User: The target is an RNA-binding protein from the Terrabacteria group.

Target sequence: MPIDDDVIRLGQFLKLANLIESGAEAKTVIASGLVRVNDEVELRRGRQLHSGDVVALAGHQVRVVTVG

Starting nanobody, numbered sequentially: QVQLQESGGGLVQAGGSLRLSCAASGSTSNILGMGWYRQAPGKEREFVAGITRSGSTLYADSVKGRFTISRDNDTVYLQMNSLKPEDTAVYYCAAIVADPDLPGYIYIYWGQGTQVTVSS

Structure prediction before any mutation:
């Protein structure tokens, strides 16, 4: 039974994927407009991420892939 | 690829404790973080707790002070104290994994889930 992969939210993802520099909080980084999802600035740390979404921060891009 | 095996679920009375374990196996050297989600009947799956490779932790507000996540190598534990009937759910382990060969690809793996039932 597939589980809905859009339960992973942007703030959780950035922290668990270790994409936030030491001393920074995901809430602050997102609210400052430093994060893009699919090339659009995302201001909500609760934004749900789906398989295939591209998250960009500080010149890095990562593609989220749900397995299973 | 990574496989996740949960254990430790069961039936417990309110106020009791359980400890969940999640053992990761396979290509585990690129795990960036692991965590627990839960899903009660008729509800969306929700985040419970997470821990990074460096040991940083994150908790949902509903479990702060009652649940503690910890990590020993590729095994993550969730100590659940002061359990309430509202904690009844299937608990799923998740792992966030960097692709070792394709920069910029981050994979999310899920376990099969373990049932926690808290009776009043």
């Amino acid at each position: 039974m597939p589980i809905d992969d859009d339960v992973i939210r942007l703030g959780q993802f950035l922290k668990l994927a270790n994409l936030i520099e030491s001393g920074a909080e995901a809430k602050t980084v997102i609210a400052s407009g430093l994060v893009r999802v699919n090339d659009e600035v995302e201001l909500r740390r609760g934004r749900q991420l789906h398989s295939g979404d591209v998250v960009a921060l500080a010149g890095h891009q990562v593609r989220v892939v749900t397995v299973g | 690829q990574v496989q996740l095996q949960e254990s430790g679920g069961g039936l417990v009375q309110a106020g009791g404790s359980l400890r969940l374990s999640c053992a990761a196996s396979g290509s585990t050297s690129n795990i960036l973080g692991m965590g627990w989600y839960r899903q009660a009947p008729g509800k969306e799956r929700e985040f419970v707790a997470g821990i990074t490779r460096s040991g940083s932790t994150l908790y949902a507000d509903s479990v702060k002070g009652r649940f503690t996540i910890s990590r020993d190598n590729d095994t993550v534990y969730l100590q659940m104290n002061s359990l309430k009937p509202e904690d009844t759910a299937v608990y799923y382990c998740a792992a966030i994994v960097a692709d070792p060969d394709l920069p910029g690809y981050i994979y999310i793996y899920w376990g099969q889930g373990t049932q926690v039932t808290v009776s009043s």

Reply: Every structure and binding effect described here is computed, not measured.

User: What does G50S+Y109R do to the nanobody?

Reply: It ranks far lower than the start, which remains the working design. Binder Gly50 in CDR2 only grazed target Leu16, while CDR3's Tyr109 rested on target Val67. No reliable complex emerges, so neither substitution can be singled out.

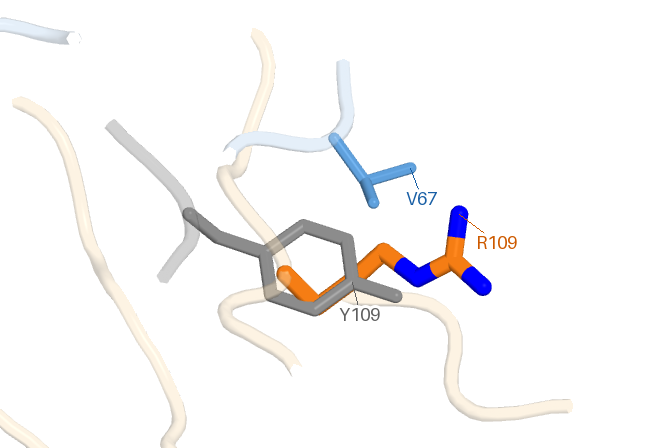
Y109R beside target Val67, with the old side chain gray, the new one orange and target residues blue. These views use one predicted model apiece and draw its polar contacts as dashes; the discussion ignores those that don't recur across predictions.

User: What about I106W+I108K+Y109R?

Reply: This design badly underperforms in silico, with no dependable pose. Binder Ile106 touched target Phe13 and Val62, and Ile108 touched target Ile8 and Val64. A bulky ring and two positive charges plausibly suit this greasy surface poorly.

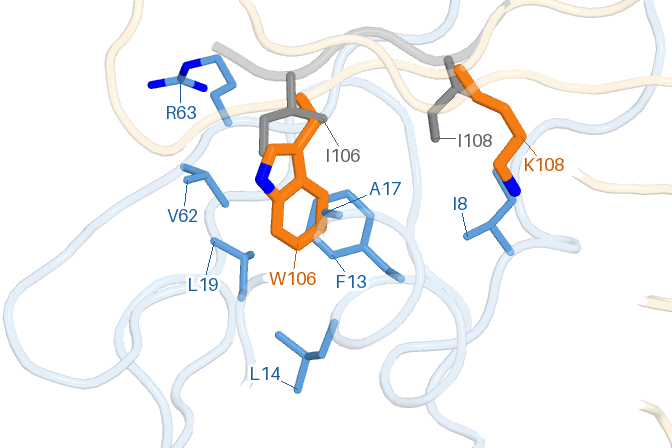
I106W and I108K, overlaid on the earlier pose, near target Ile8, Phe13 and Val62.

User: And G33P+T52N+Y105H?

Reply: It is a much poorer predicted binder, and its placement is uncertain. CDR1's Gly33 made a backbone hydrogen bond with target Leu16, which proline, lacking an amide hydrogen, might disrupt. However, binder Thr52 skimmed target Lys15 and Leu16, and Tyr105 covered target Arg63 and Val65, so those substitutions could also matter.

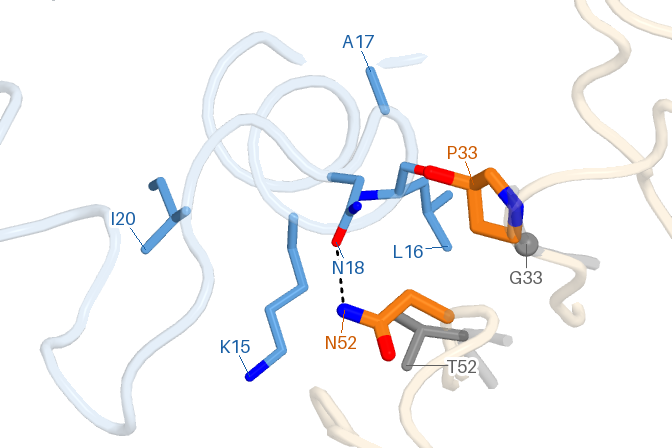
G33P and T52N near target Lys15, Leu16 and Asn18.

User: How does L58M+Y107M fare?

Reply: It ranks about level, and the working design stays. Binder residue 58 keeps target Lys15 while trading Gln12 for Leu16. Met107 meets target Val65 and Val67 as tyrosine did, suggesting that a ring is optional there.

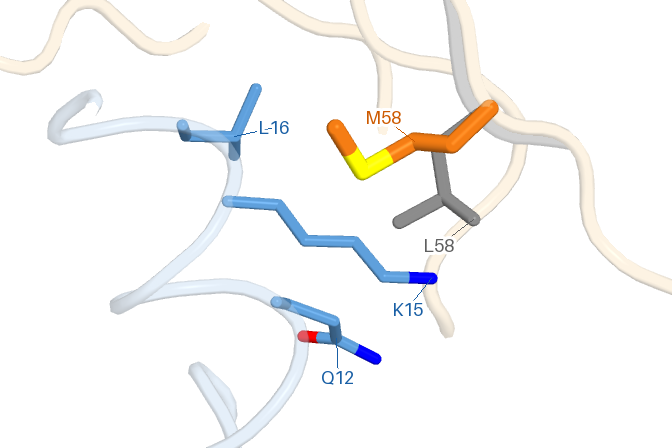
L58M with target Gln12, Lys15 and Leu16.

User: What happens with G33Y+I96V+Y105W?

Reply: The trio is predicted to diminish binding sharply, leaving no trustworthy pose. Tyrosine may crowd the spot where binder Gly33 bonded to target Leu16. The design also shortens Ile96, which touched target Ala17, and enlarges the ring over target Arg63 and Val65.

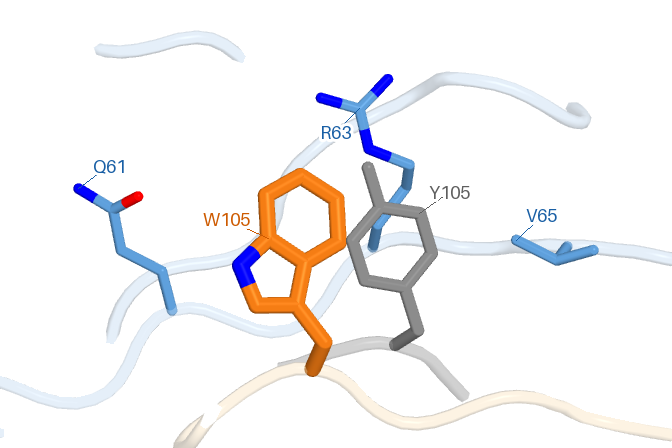
Y105W near target Gln61, Arg63 and Val65.

User: And L32V+Y105E?

Reply: It ranks lower. Binder Val32 still reaches target Ala17, and Glu105 keeps target Arg63 and Val65, adding a salt bridge to the arginine. That charge pair may not repay the nonpolar surface lost at the two positions.

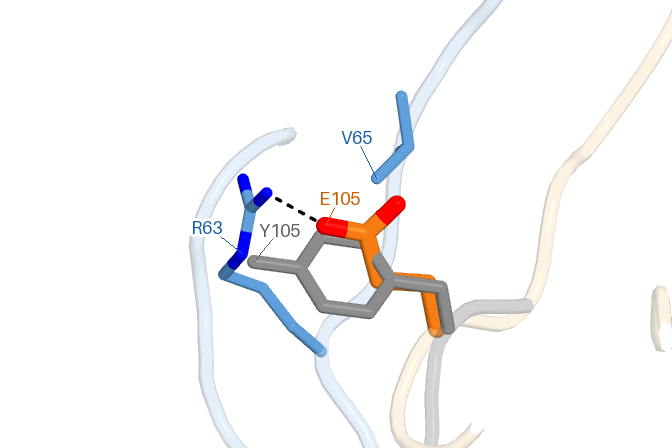
Y105E beside target Arg63 and Val65.

User: What does R53W+S54Q do?

Reply: It outperforms the start in silico and becomes the working design. Neither CDR2 residue had a lasting contact, and Trp53 still has none, but the longer Gln54 hydrogen-bonds to target Asn18. Binder Thr52 also settles against target Leu16, while Tyr37 loses target Val7 and Leu58 loses target Gln12. The new bond may help, though its effect is not isolated.

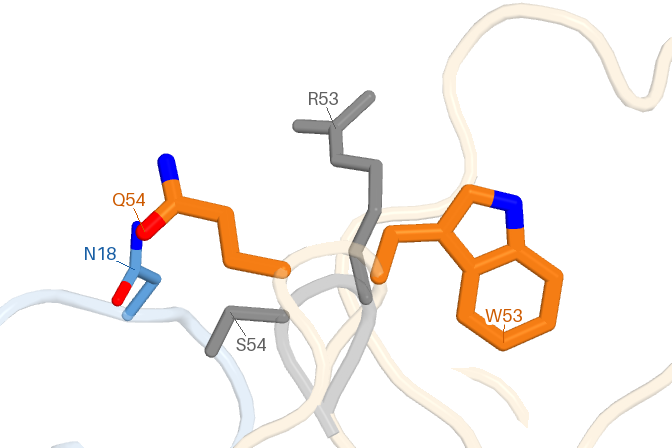
S54Q and R53W with target Asn18.

User: How about I51Y+I106V+I108L?

Reply: It ranks far below the working design, without a credible pose. Binder Ile51 hardly met target Leu16, but Ile106 and Ile108 formed backbone bonds with target Arg63, Val65 and Val67. Their nonpolar fit may be sensitive to shape, or Tyr51 may disturb the nanobody itself.

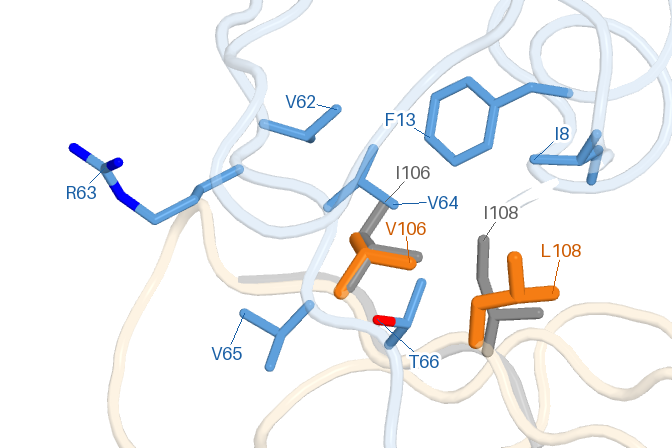
I106V and I108L near target Ile8, Phe13 and Val62 through Thr66.

User: And T52I+Y107F?

Reply: This is a poorer predicted binder. Binder residue 52 shifts from target Leu16 to Lys15 and Asn18, whereas Phe107 retains target Val65 and Val67. That makes Ile52, a greasy group now among polar neighbors, the likelier cause.

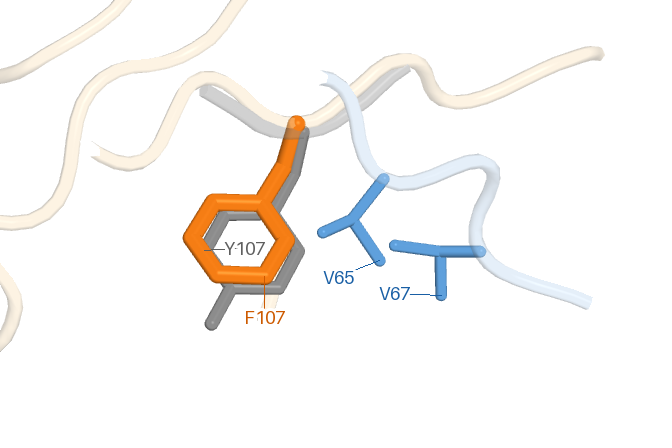
Y107F against target Val65 and Val67.

User: What comes of G33S+I106L?

Reply: Predicted binding is essentially unchanged, so neither is kept. Binder Gly33 only brushes target Leu16 in the working design, while Ser33 presses against it and hydrogen-bonds to its backbone. Leu106 preserves isoleucine's contacts. Losses elsewhere, including binder Tyr37's bond to target Gln12, may offset the gains.

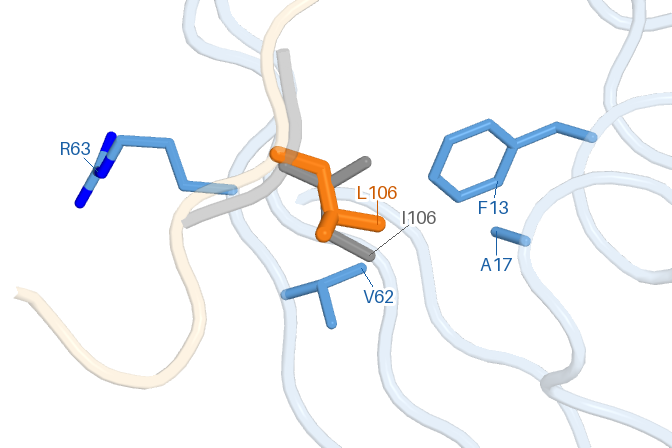
I106L among target Phe13, Ala17, Val62 and Arg63.

User: What about T57Y+G104I+Y109V?

Reply: It underperforms heavily in silico, and no convincing complex forms. Binder Thr57 scarcely reached target Lys15, Gly104 bonded to target Arg63's backbone, and Tyr109 lay on target Val67. Isoleucine may restrict a backbone that benefits from glycine's flexibility, but the cause is unresolved.

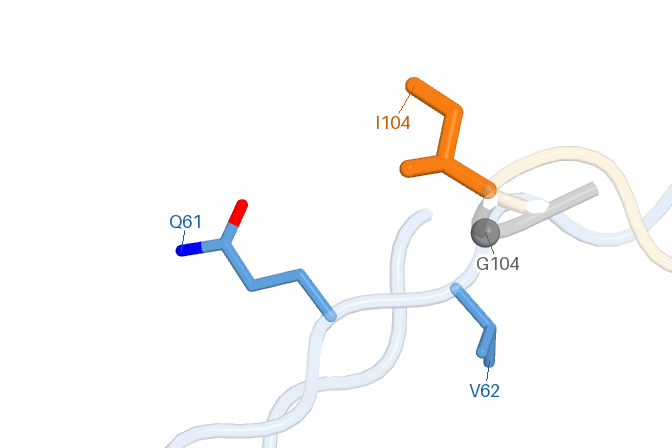
G104I near target Gln61 and Val62.

User: And G33Q+I108F?

Reply: This pair is predicted to diminish binding greatly, with no settled pose. Both add bulk, binder residue 33 beside target Leu16 and residue 108 against target Ile8 and Val64. Either could be too large.

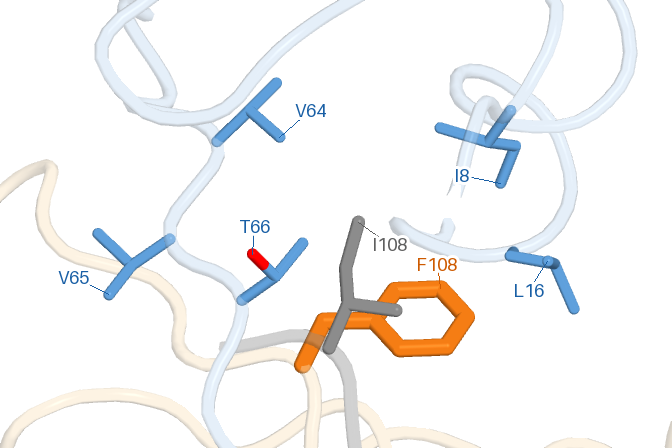
I108F near target Ile8, Leu16 and Val64.

User: How does Q54S+G104I+I108W do?

Reply: It ranks much lower. Binder Ser54 loses the hydrogen bond to target Asn18. Ile104 and Trp108 keep their backbone bonds, but the tryptophan exchanges target Val64 for Phe13 and Thr66, and binder Tyr105 leaves target Val65. Intact backbone pairing apparently cannot compensate.

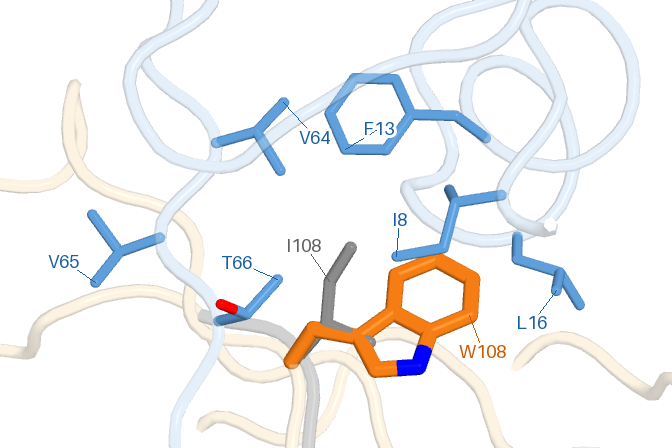
I108W among target Ile8, Phe13, Val64 and Thr66.

User: What about I96T+Y107W+Y109W?

Reply: It is a far poorer predicted binder. Binder Thr96 gains a hydrogen bond to target Leu16's backbone but gives up Ala17, and both tryptophans keep the tyrosines' valine partners. CDR2 loses its contacts from Thr52 to target Leu16 and from Gln54 to target Asn18, which may contribute.

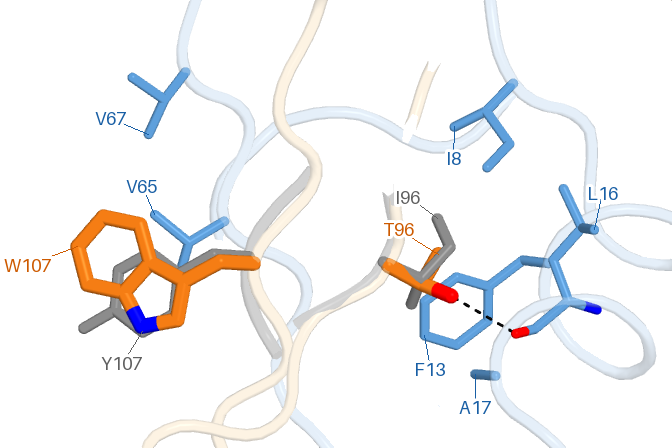
I96T and Y107W with target Leu16, Ala17, Val65 and Val67.

User: And G33L+L58W?

Reply: The design falls far lower in the ranking and lacks a reliable pose. Binder Gly33 sat at the edge of target Leu16, and Leu58 leaned on target Lys15. Crowding at position 33 would fit the other large replacements there, though Trp58 could contribute.

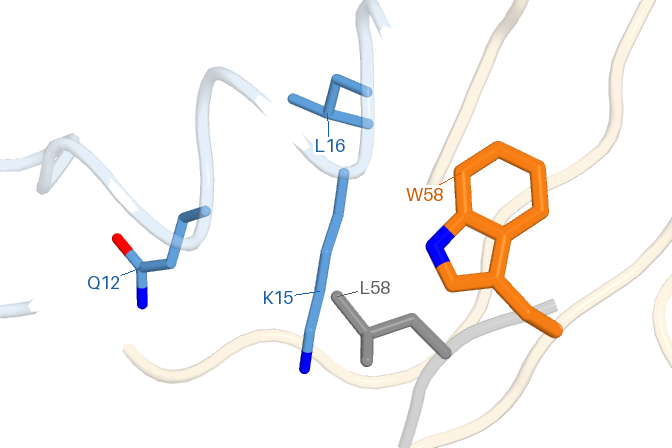
L58W near target Gln12, Lys15 and Leu16.

User: What does Y105H+I106L do?

Reply: It underperforms by a wide margin in silico. Binder His105 holds target Arg63 but loses Val65, while Leu106 keeps the earlier contacts. Because I106L was tolerated alongside G33S, the smaller, more polar histidine is the stronger suspect.

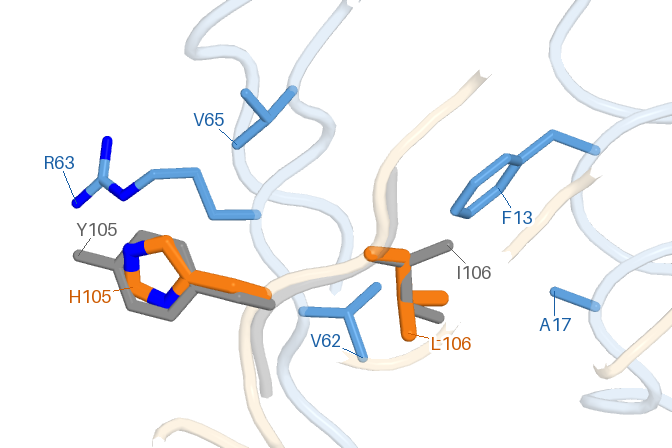
I106L and Y105H with target Phe13, Val62, Arg63 and Val65.

User: And L32I+G33S+Y107F?

Reply: These are predicted to boost binding, and all three enter the working design. Binder Ile32 keeps target Ala17 and adds Asn18, Ser33 hydrogen-bonds to target Leu16's backbone, and Phe107 stays on target Val65 and Val67. In the framework, Phe47 gains target Leu16, and Tyr37 gains target Ile8 but loses its Gln12 bond. G33S and Y107F appeared earlier in designs that did not improve, so Ile32 or the combination may be responsible.

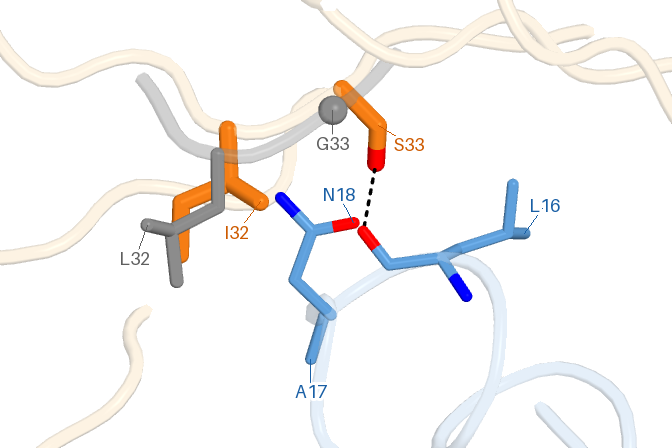
L32I and G33S beside target Leu16, Ala17 and Asn18.

User: Which design is best overall?

Reply: The one carrying L32I+G33S+R53W+S54Q+Y107F. It is a far better predicted binder than the start, with moderate confidence in its modelled interface.

Final sequence: QVQLQESGGGLVQAGGSLRLSCAASGSTSNIISMGWYRQAPGKEREFVAGITWQGSTLYADSVKGRFTISRDNDTVYLQMNSLKPEDTAVYYCAAIVADPDLPGYIFIYWGQGTQVTVSS

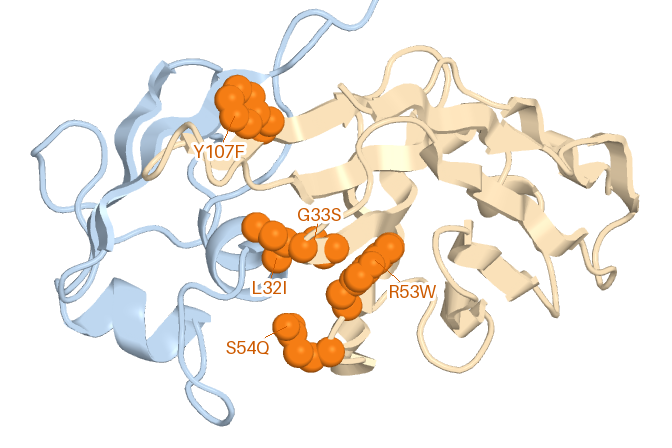
The final complex, with the target pale blue, the binder pale orange and side chains that differ from the start as orange spheres.

User: What does this target want from a binder?

Reply: The predictions favor a CDR3 whose backbone pairs, through residues 104, 106 and 108, with target Arg63, Val65 and Val67. They favor glycine at binder position 104, tyrosine at 105 and 109, isoleucine or perhaps leucine at 106, and isoleucine at 108 against target Ile8 and Val64. Position 107 appears to accept several hydrophobic side chains.

Around target Leu16, Ala17 and Asn18, they favor binder isoleucines at 32 and 96, a small serine at 33, threonine at 52, and a glutamine at 54 long enough to hydrogen-bond. The framework adds nonpolar contacts from Tyr37, Phe47 and Leu58, plus a salt bridge from Glu44 to target Arg9.

The predictions argue against bulk or proline at 33, large rings or charges at 106 and 108, and glutamate or histidine at 105. These preferences remain inferences, because every substitution was tested alongside others.